Scientist: The target is the PAH domain of Sin3, a transcriptional regulatory protein from Saccharomyces cerevisiae. The site is a largely helical, hydrophobic surface bordered by lysines, and the binder is a nanobody.

The target sequence is RPLNVKDALSYLEQVKFQFSSRPDIYNLFLDIMKDFKSQAIDTPGVIERVSTLFRGYPILIQGFNTFLPQG

The starting nanobody is QVQLVESGGGLVQPGGSLRLSCAASGFTIGSYLMNWVRQPPGKGLEWVSGIEPDDGGIVYADSVEGRFTIIRDNDKKMVYLQMTSLKTEDTAVYYCAKDEFNPFSILSGDFDHEGQGTQVTVSS

In silico complex, binder last:
Amino acid sequence: RPLNVKDALSYLEQVKFQFSSRPDIYNLFLDIMKDFKSQAIDTPGVIERVSTLFRGYPILIQGFNTFLPQG
Amino acid sequence: QVQLVESGGGLVQPGGSLRLSCAASGFTIGSYLMNWVRQPPGKGLEWVSGIEPDDGGIVYADSVEGRFTIIRDNDKKMVYLQMTSLKTEDTAVYYCAKDEFNPFSILSGDFDHEGQGTQVTVSS
């Protein structure tokens, strides 16, 4: 399960590519990540926001879940 | 406390070379992910390169791989970015950034600590 810099960068590039015509969606994702890193939202909260933002893109939701703490 | 001071920026012609320096204090640089990030004019932060703690790896953004080299000198508490084959799209303020190896720093573009930055301008 160890994640590294390449894993995070690869995922971020995947999101950027998927929403290349919707930079607002990409920027919202970054804001959600910032809120989670700063602990402004918890794990259930970040899952809900990312699932809503990426509705219709289950591969992106599944890929995001790999970064979450287990438990 | 933690302090990062970037230097070495300047005006350079396309195809030129430049070496950026980051002087670090208040922490052991070999124990953290050390990064170069940049902010092109009117754009958000863009990650450039990182060097992982201890015996970890070095990673480059695709846009700079093969042209830029990140170097860490633990004894001098310095991180460098050697830039060659510079292009106009490399114009940006370059920041040295320290991170606790948190993937959400990468995913957010918001690192634990950043310096004040050094301007690199690539122009004829």

How do they meet?

Colleague: Every structure and every change in binding here is a prediction, not a measurement. Numbering runs sequentially along each chain, without an antibody scheme. In the binder's CDR3 loop, Phe104, Ile106 and Leu107 cover a patch including target Ala8, Leu9, Met33 and Phe67, while Asp112 pairs with target Lys37. Binder Leu33, Trp47 and Val59 gather around target Val5. Each candidate is built on and compared with the reference, the best design so far.

Scientist: Good or bad for binding: tyrosine in place of Ser108?

Colleague: Very bad, by prediction. Serine rests against target Met33 and Lys34, whereas the tyrosine candidate has no reliably modelled pose. The spot may suit a small polar side chain.

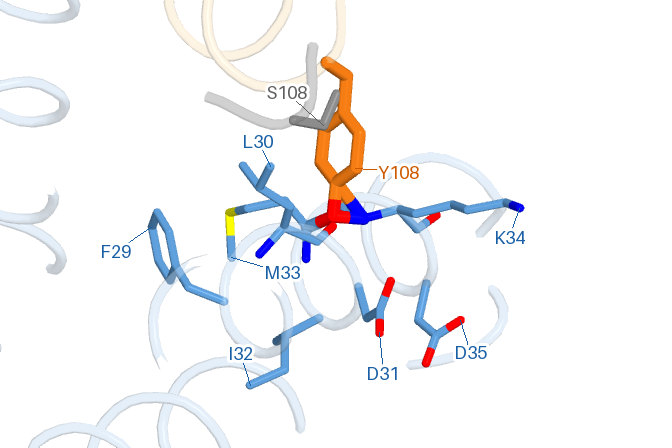
Tyrosine (orange) in place of binder Ser108 (gray), with target residues Phe29 to Asp35 in blue. Throughout, dashed lines are the polar contacts of just the one model drawn; the discussion ignores those that don't recur across predictions.

Scientist: Tell me whether phenylalanine in place of Pro103, with glutamine in place of Gly109, binds better or worse than the reference.

Colleague: Better, as predicted, so this becomes the reference. Proline touched only target Phe67; phenylalanine also reaches Leu3, Asn4 and Ala8. Glutamine meets target Leu12 where glycine had no lasting contact, and binder Asp110 gains a salt bridge to target Lys37. Burying more surface probably helps, but neither substitution can be credited alone.

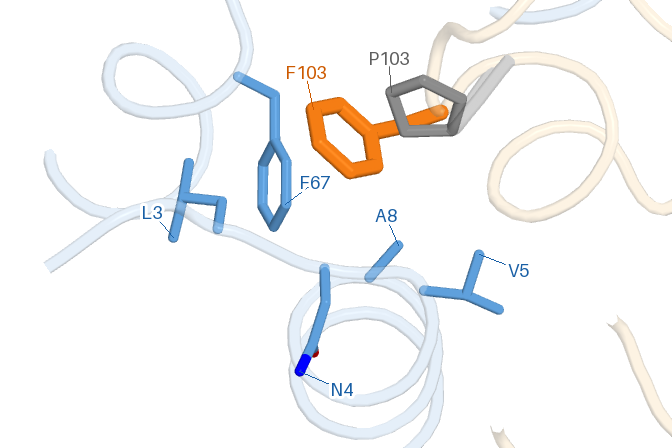
Phenylalanine in place of binder Pro103, with target Leu3, Asn4, Val5, Ala8 and Phe67.

Scientist: Should glutamate in place of Asp110 be considered a gain-of-binding variant?

Colleague: No, predicted binding is probably weaker. Either acid touches target Lys34 and makes a salt bridge and backbone hydrogen bond with Lys37. Elsewhere, binder Leu33 and Val59 leave target Val5, which may outweigh a new backbone hydrogen bond from binder Tyr60 to target Lys6.

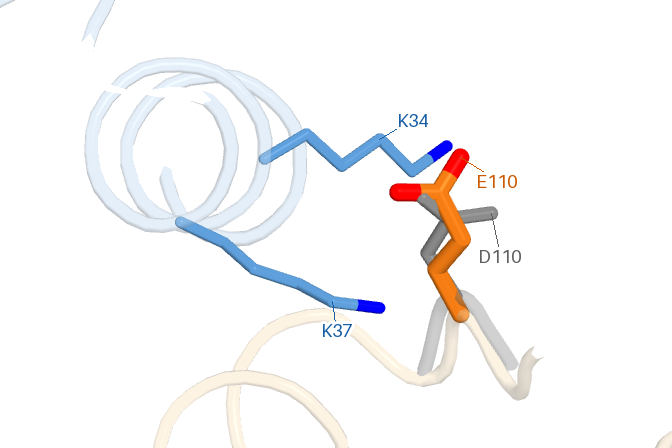
Glutamate in place of binder Asp110, with target Lys34 and Lys37.

Scientist: Good or bad: tyrosine in place of Phe101, together with glutamate in place of Asp110?

Colleague: Neither, in the prediction, so the reference stands. Tyrosine lies against target Lys37, where phenylalanine had no consistent partner, and the acid's salt bridge moves from target Lys37 to Lys34. Gains and losses may cancel.

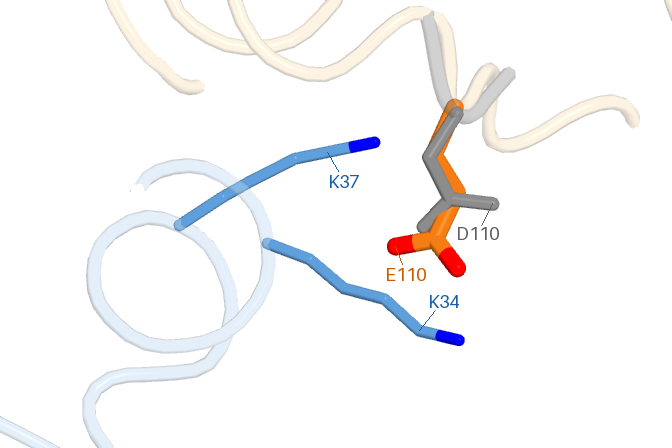
Glutamate in place of binder Asp110, beside target Lys34 and Lys37.

Scientist: Does serine in place of Gly57 leave binding better or worse?

Colleague: Neither; computed binding looks about equal. Neither residue holds a contact with the target, and a new touch between binder Val59 and target Leu9 brings no evident benefit.

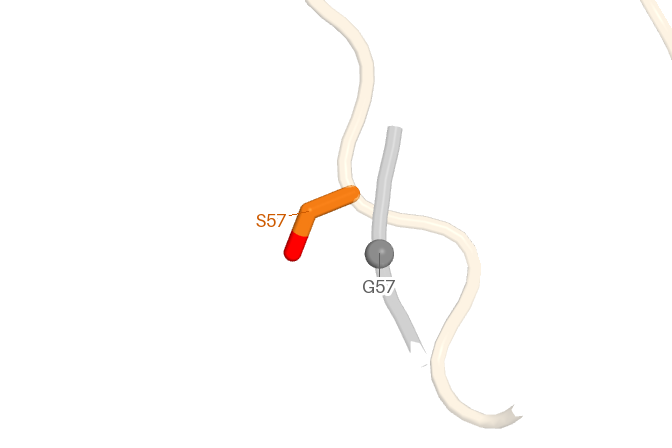
Serine in place of binder Gly57, with no target residue near enough to draw.

Scientist: Is isoleucine in place of Leu107 a gain-of-binding variant?

Colleague: No, it is predicted to lose binding. It keeps leucine's contacts with target Ala8, Met33 and Phe67 and adds Phe29. However, binder Phe103 loses target Phe67, and binder Trp47 and Ile106 lose target Val5. Branching next to the backbone may unsettle its neighbours.

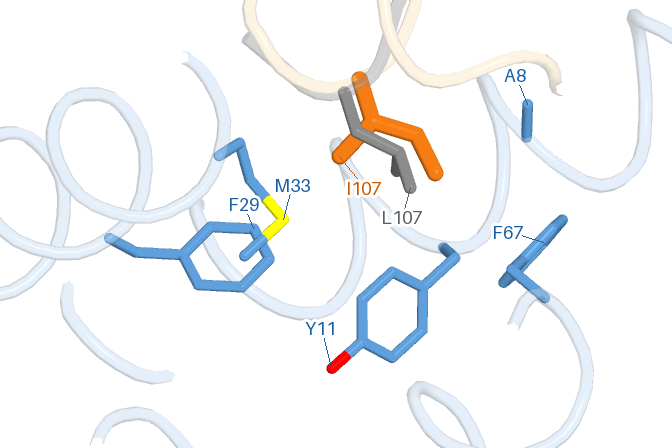
Isoleucine in place of binder Leu107, with target Ala8, Tyr11, Phe29, Met33 and Phe67.

Scientist: Good or bad for binding: asparagine in place of Ser31?

Colleague: Neither good nor bad, as modelled. One polar residue replaces another, and neither steadily engages the target.

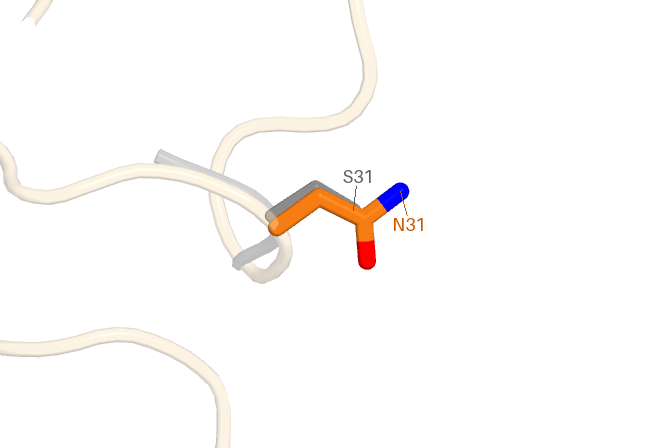
Asparagine in place of binder Ser31, with no target residue within drawing range.

Scientist: Tell me whether tyrosine in place of Phe104 binds better or worse.

Colleague: Predicted binding is about equal, so phenylalanine stays. Its ring contacts target Met33, Phe36, Lys37, Phe64 and Phe67. Tyrosine keeps Phe36 and Lys37 and hydrogen-bonds to the backbone of Phe67, which may compensate for the lost hydrophobic packing.

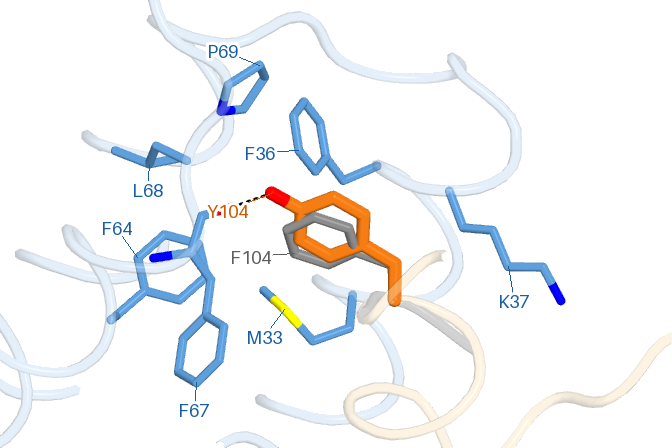
Tyrosine in place of binder Phe104, with target residues including Met33, Phe36, Lys37, Phe64 and Phe67.

Scientist: Take glutamate in place of Ile58, tyrosine in place of Phe101, glycine in place of Asn102 and glutamate in place of Asp110. Is that a gain-of-binding variant?

Colleague: Yes, it gains predicted binding and becomes the reference. The first three positions had no stable contacts; now Tyr101 meets target Lys37, Gly102 grazes target Val5, and Glu58 still has none. Glu110 keeps aspartate's interactions. The substitutions at 101 and 110 were neutral together, so the gain presumably needs Glu58, Gly102 or both. Glycine might let the loop bend more comfortably.

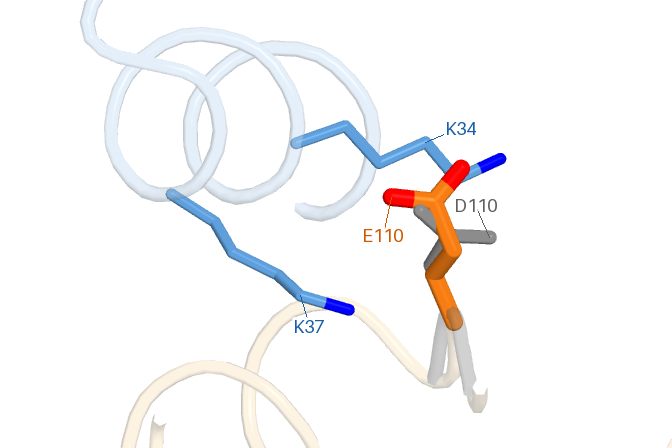
Glutamate in place of binder Asp110, near target Lys34 and Lys37.

Scientist: Good or bad: valine in place of Gly102, with alanine in place of Ser108?

Colleague: Very bad, the prediction says. Glycine skimmed target Val5 and serine sat against target Met33 and Lys34; now no dependable pose emerges. Valine may restrict the loop, or serine's hydroxyl may be missed.

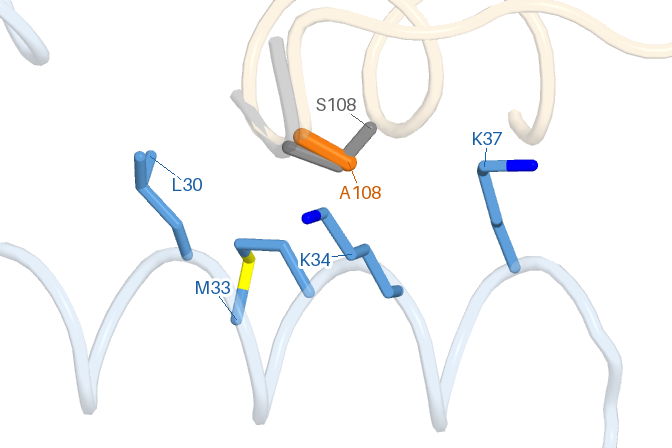
Alanine in place of binder Ser108, with target Leu30, Met33, Lys34 and Lys37.

Scientist: Better or worse with valine in place of Gly102 and glutamine in place of Ser108?

Colleague: Far worse, as computed. The pose is too uncertain to say what replaces those same contacts. Valine is a suspect common to both candidates, but tyrosine alone showed that position 108 can be sensitive too.

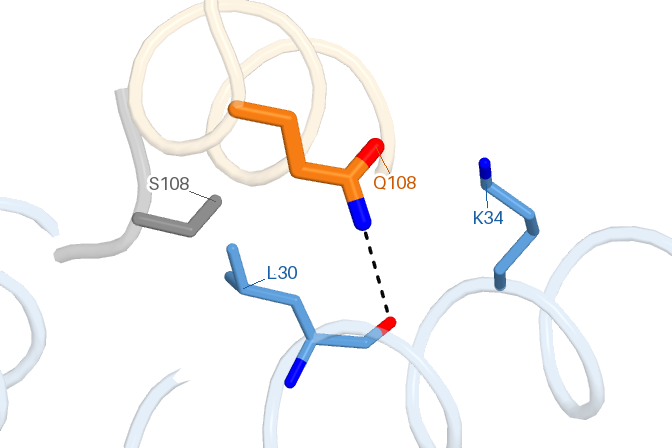
Glutamine in place of binder Ser108, with the old binder overlaid on the new pose beside target Leu30 and Lys34.

Scientist: Should leucine in place of Phe104, with tyrosine in place of Ser105, count as a gain of binding?

Colleague: No, a loss is predicted. Leucine keeps target Phe36 and picks up Lys37, but gives up Met33, Phe64 and Phe67. Either residue at 105 only brushes target Lys37. Binder Asp62 and Glu65 also lose their salt bridges to target Lys6. Leucine may underfill the aromatic patch, though its effect isn't isolated.

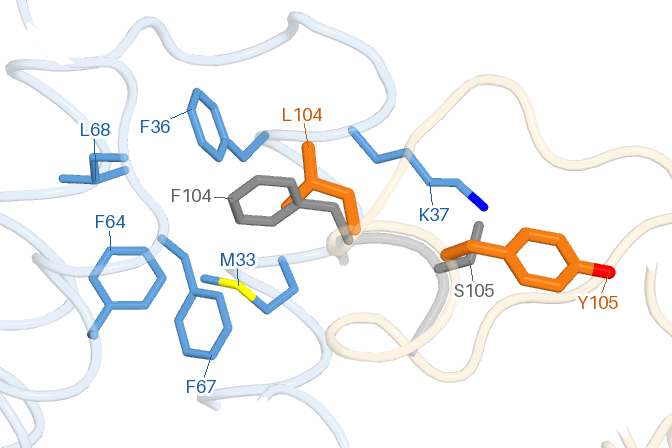
Leucine and tyrosine in place of binder Phe104 and Ser105, with target Met33, Phe36, Lys37, Phe64, Phe67 and Leu68.

Scientist: Good or bad for binding: methionine in place of Leu107?

Colleague: Neither, by prediction, so leucine stays. Methionine retains target Ala8, Met33 and Phe67 and adds Tyr11, Phe29 and Phe64. A flexible hydrophobic chain seems to fit, but the cost of ordering it may offset the extra contact.

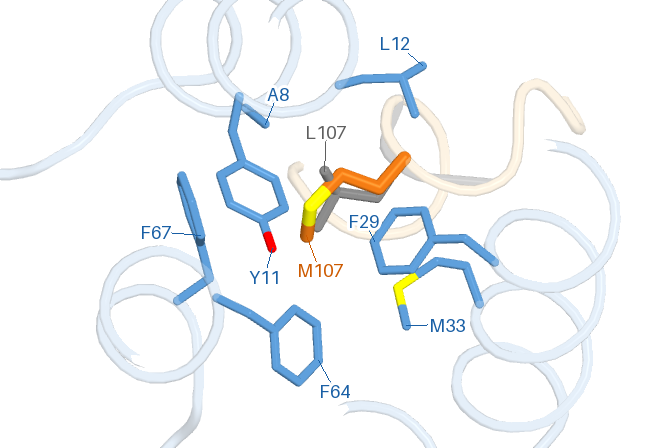
Methionine in place of binder Leu107, with target residues including Ala8, Tyr11, Phe29, Met33, Phe64 and Phe67.

Scientist: Tell me whether glycine in place of Glu110 binds better or worse than the reference.

Colleague: Worse, as modelled. The backbone hydrogen bond to target Lys37 survives, but the salt bridge to it and the packing against Lys34 disappear, as do the binder's salt bridges to target Lys6. An acid probably helps by complementing the positive charge here.

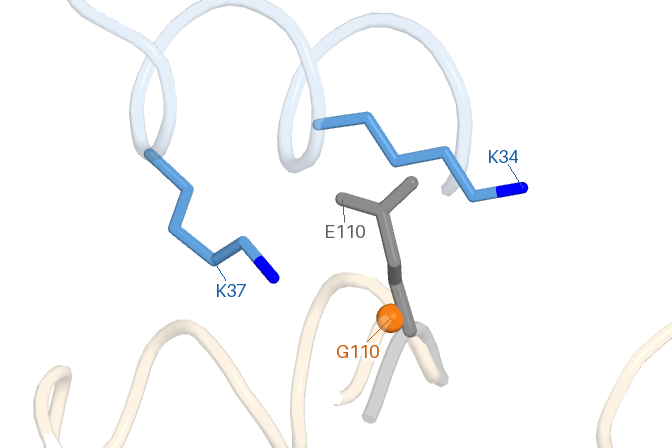
Glycine in place of binder Glu110, with target Lys34 and Lys37.

Scientist: Take phenylalanine in place of Tyr101, aspartate in place of Gly102, valine in place of Phe103 and leucine in place of Ile106. Is that a gain-of-binding variant?

Colleague: No, predicted binding falls sharply. Position 101 trades target Lys37 for a faint touch on Leu3, while 102 grazes target Lys37 instead of Val5. Val103 loses target Asn4 and Val5, and Leu106 loses target Leu9. Binder Glu110 also loses its bonds to target Lys37. The disruption seems spread across the loop, with no single substitution to blame.

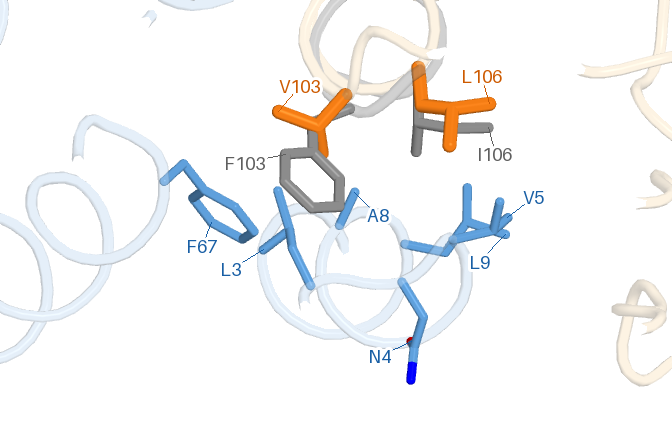
Valine and leucine in place of binder Phe103 and Ile106, with target Leu3, Asn4, Val5, Ala8, Leu9 and Phe67.

Scientist: Good or bad: isoleucine in place of Phe104, with valine in place of Gln109?

Colleague: Very bad, in the prediction. Phenylalanine lay among target Met33, Phe36, Phe64 and Phe67, and glutamine against target Leu12; this candidate cannot be placed with confidence. Losing the ring is a plausible cause, as with leucine at 104, but valine may contribute.

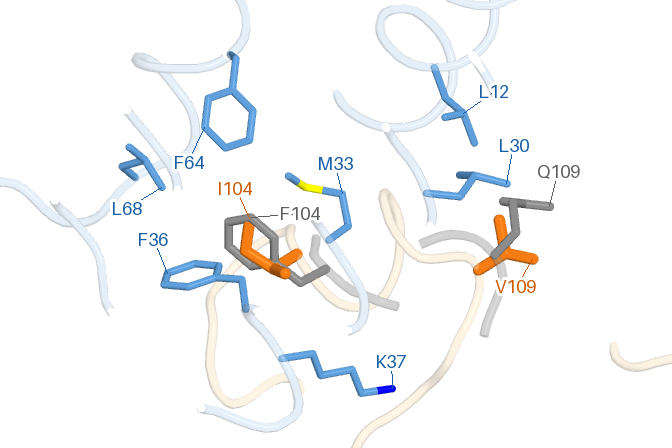
Isoleucine and valine in place of binder Phe104 and Gln109, with target residues including Leu12, Met33, Phe36 and Phe64.

Scientist: Better or worse with aspartate in place of Tyr101, leucine in place of Phe103, lysine in place of Ile106 and tryptophan in place of Ser108?

Colleague: Far worse, as computed, with no trustworthy pose. Lysine puts charge where isoleucine met target Val5, Ala8 and Leu9, and tryptophan adds bulk beside target Met33 and Lys34. The rings against target Lys37 and Leu3 go too. Any of these could hurt.

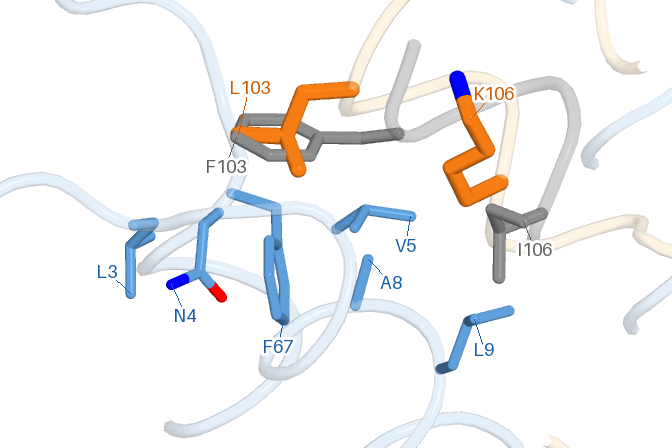
Leucine and lysine in place of binder Phe103 and Ile106, with target Leu3, Asn4, Val5, Ala8, Leu9 and Phe67.

Scientist: Should leucine in place of Ile106, alone, be considered a gain-of-binding variant?

Colleague: Yes, it is predicted to gain binding and becomes the reference. Isoleucine touched target Val5, Ala8 and Leu9, while leucine touches only Val5 and Leu9, so the contacts don't explain the gain. Its earlier appearance in a losing group was a poor guide to its own effect.

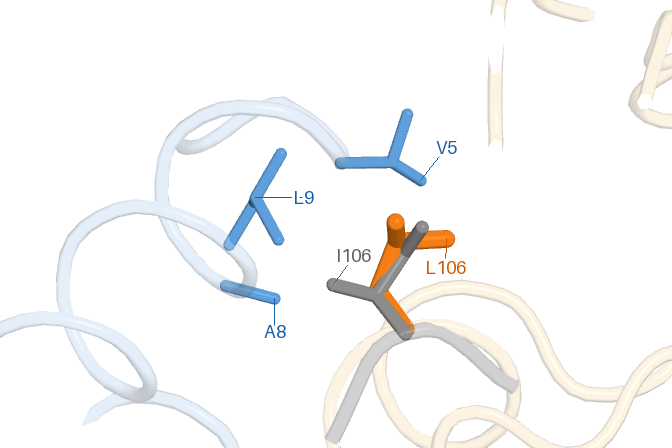
Leucine in place of binder Ile106, with target Val5, Ala8 and Leu9.

Scientist: Good or bad: leucine in place of Gly102, with phenylalanine in place of Leu107?

Colleague: Very bad, by prediction. Position 102 still only skims target Val5. Phenylalanine adds target Leu12 and Phe29 to Ala8, Tyr11, Met33 and Phe67, but binder Trp47, Tyr101 and Phe103 lose target Leu9, Lys37 and Val5, respectively. The larger ring or the loss of glycine may shift the loop.

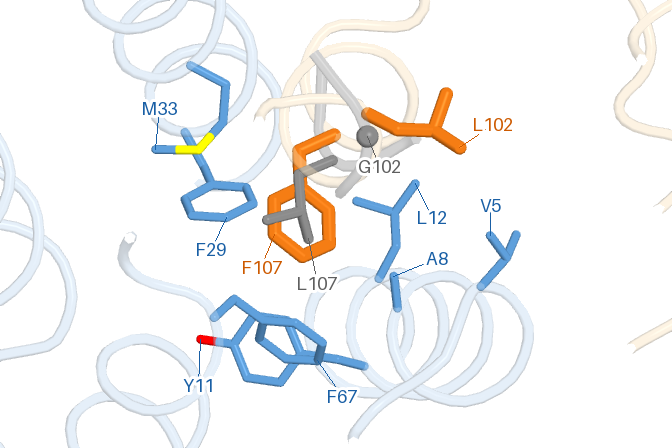
Phenylalanine and leucine in place of binder Leu107 and Gly102, with target Val5, Ala8, Tyr11, Leu12, Phe29, Met33 and Phe67.

Scientist: Which design is best overall?

Colleague: The one carrying Glu58, Tyr101, Gly102, Phe103, Leu106, Gln109 and Glu110. It is predicted to bind far better than the start, with a confidently modelled interface.

Its sequence is QVQLVESGGGLVQPGGSLRLSCAASGFTIGSYLMNWVRQPPGKGLEWVSGIEPDDGGEVYADSVEGRFTIIRDNDKKMVYLQMTSLKTEDTAVYYCAKDEYGFFSLLSQEFDHEGQGTQVTVSS

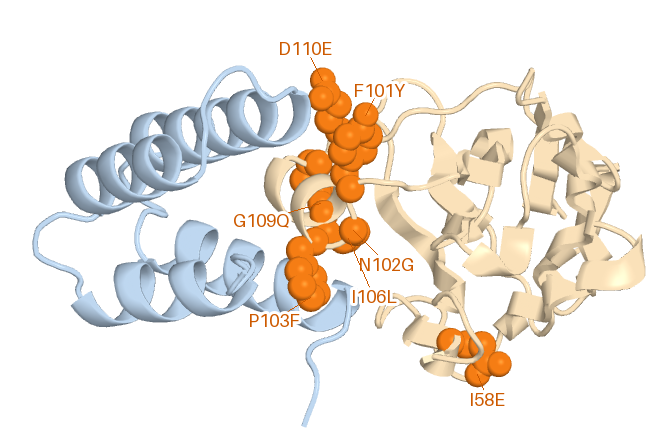
The final complex, with the target pale blue, the binder pale orange and side chains that differ from the start as orange spheres.

Scientist: So what does this target want from a binder?

Colleague: The predictions favor a closely fitted hydrophobic loop. That means phenylalanine at 103, spanning target Leu3 to Ala8 and Phe67, and an aromatic ring at 104 beside target Phe36. Leucine is preferred at 106, against target Val5 and Leu9, and leucine or methionine at 107, against target Met33 and Phe67.

Around that core, they favor serine at 108 and an acid at 110, which joins binder Asp112 at target Lys37, while binder Asp62 and Glu65 pair with target Lys6. Binder Gly102 and Gln109 look worth keeping, though neither was changed alone.

They disfavor bulk at 108, isoleucine at 107, removing the acid at 110, and the combinations that replace Gly102 or strip the rings from 103 or 104. Fit appears to matter more than how many target residues a side chain touches.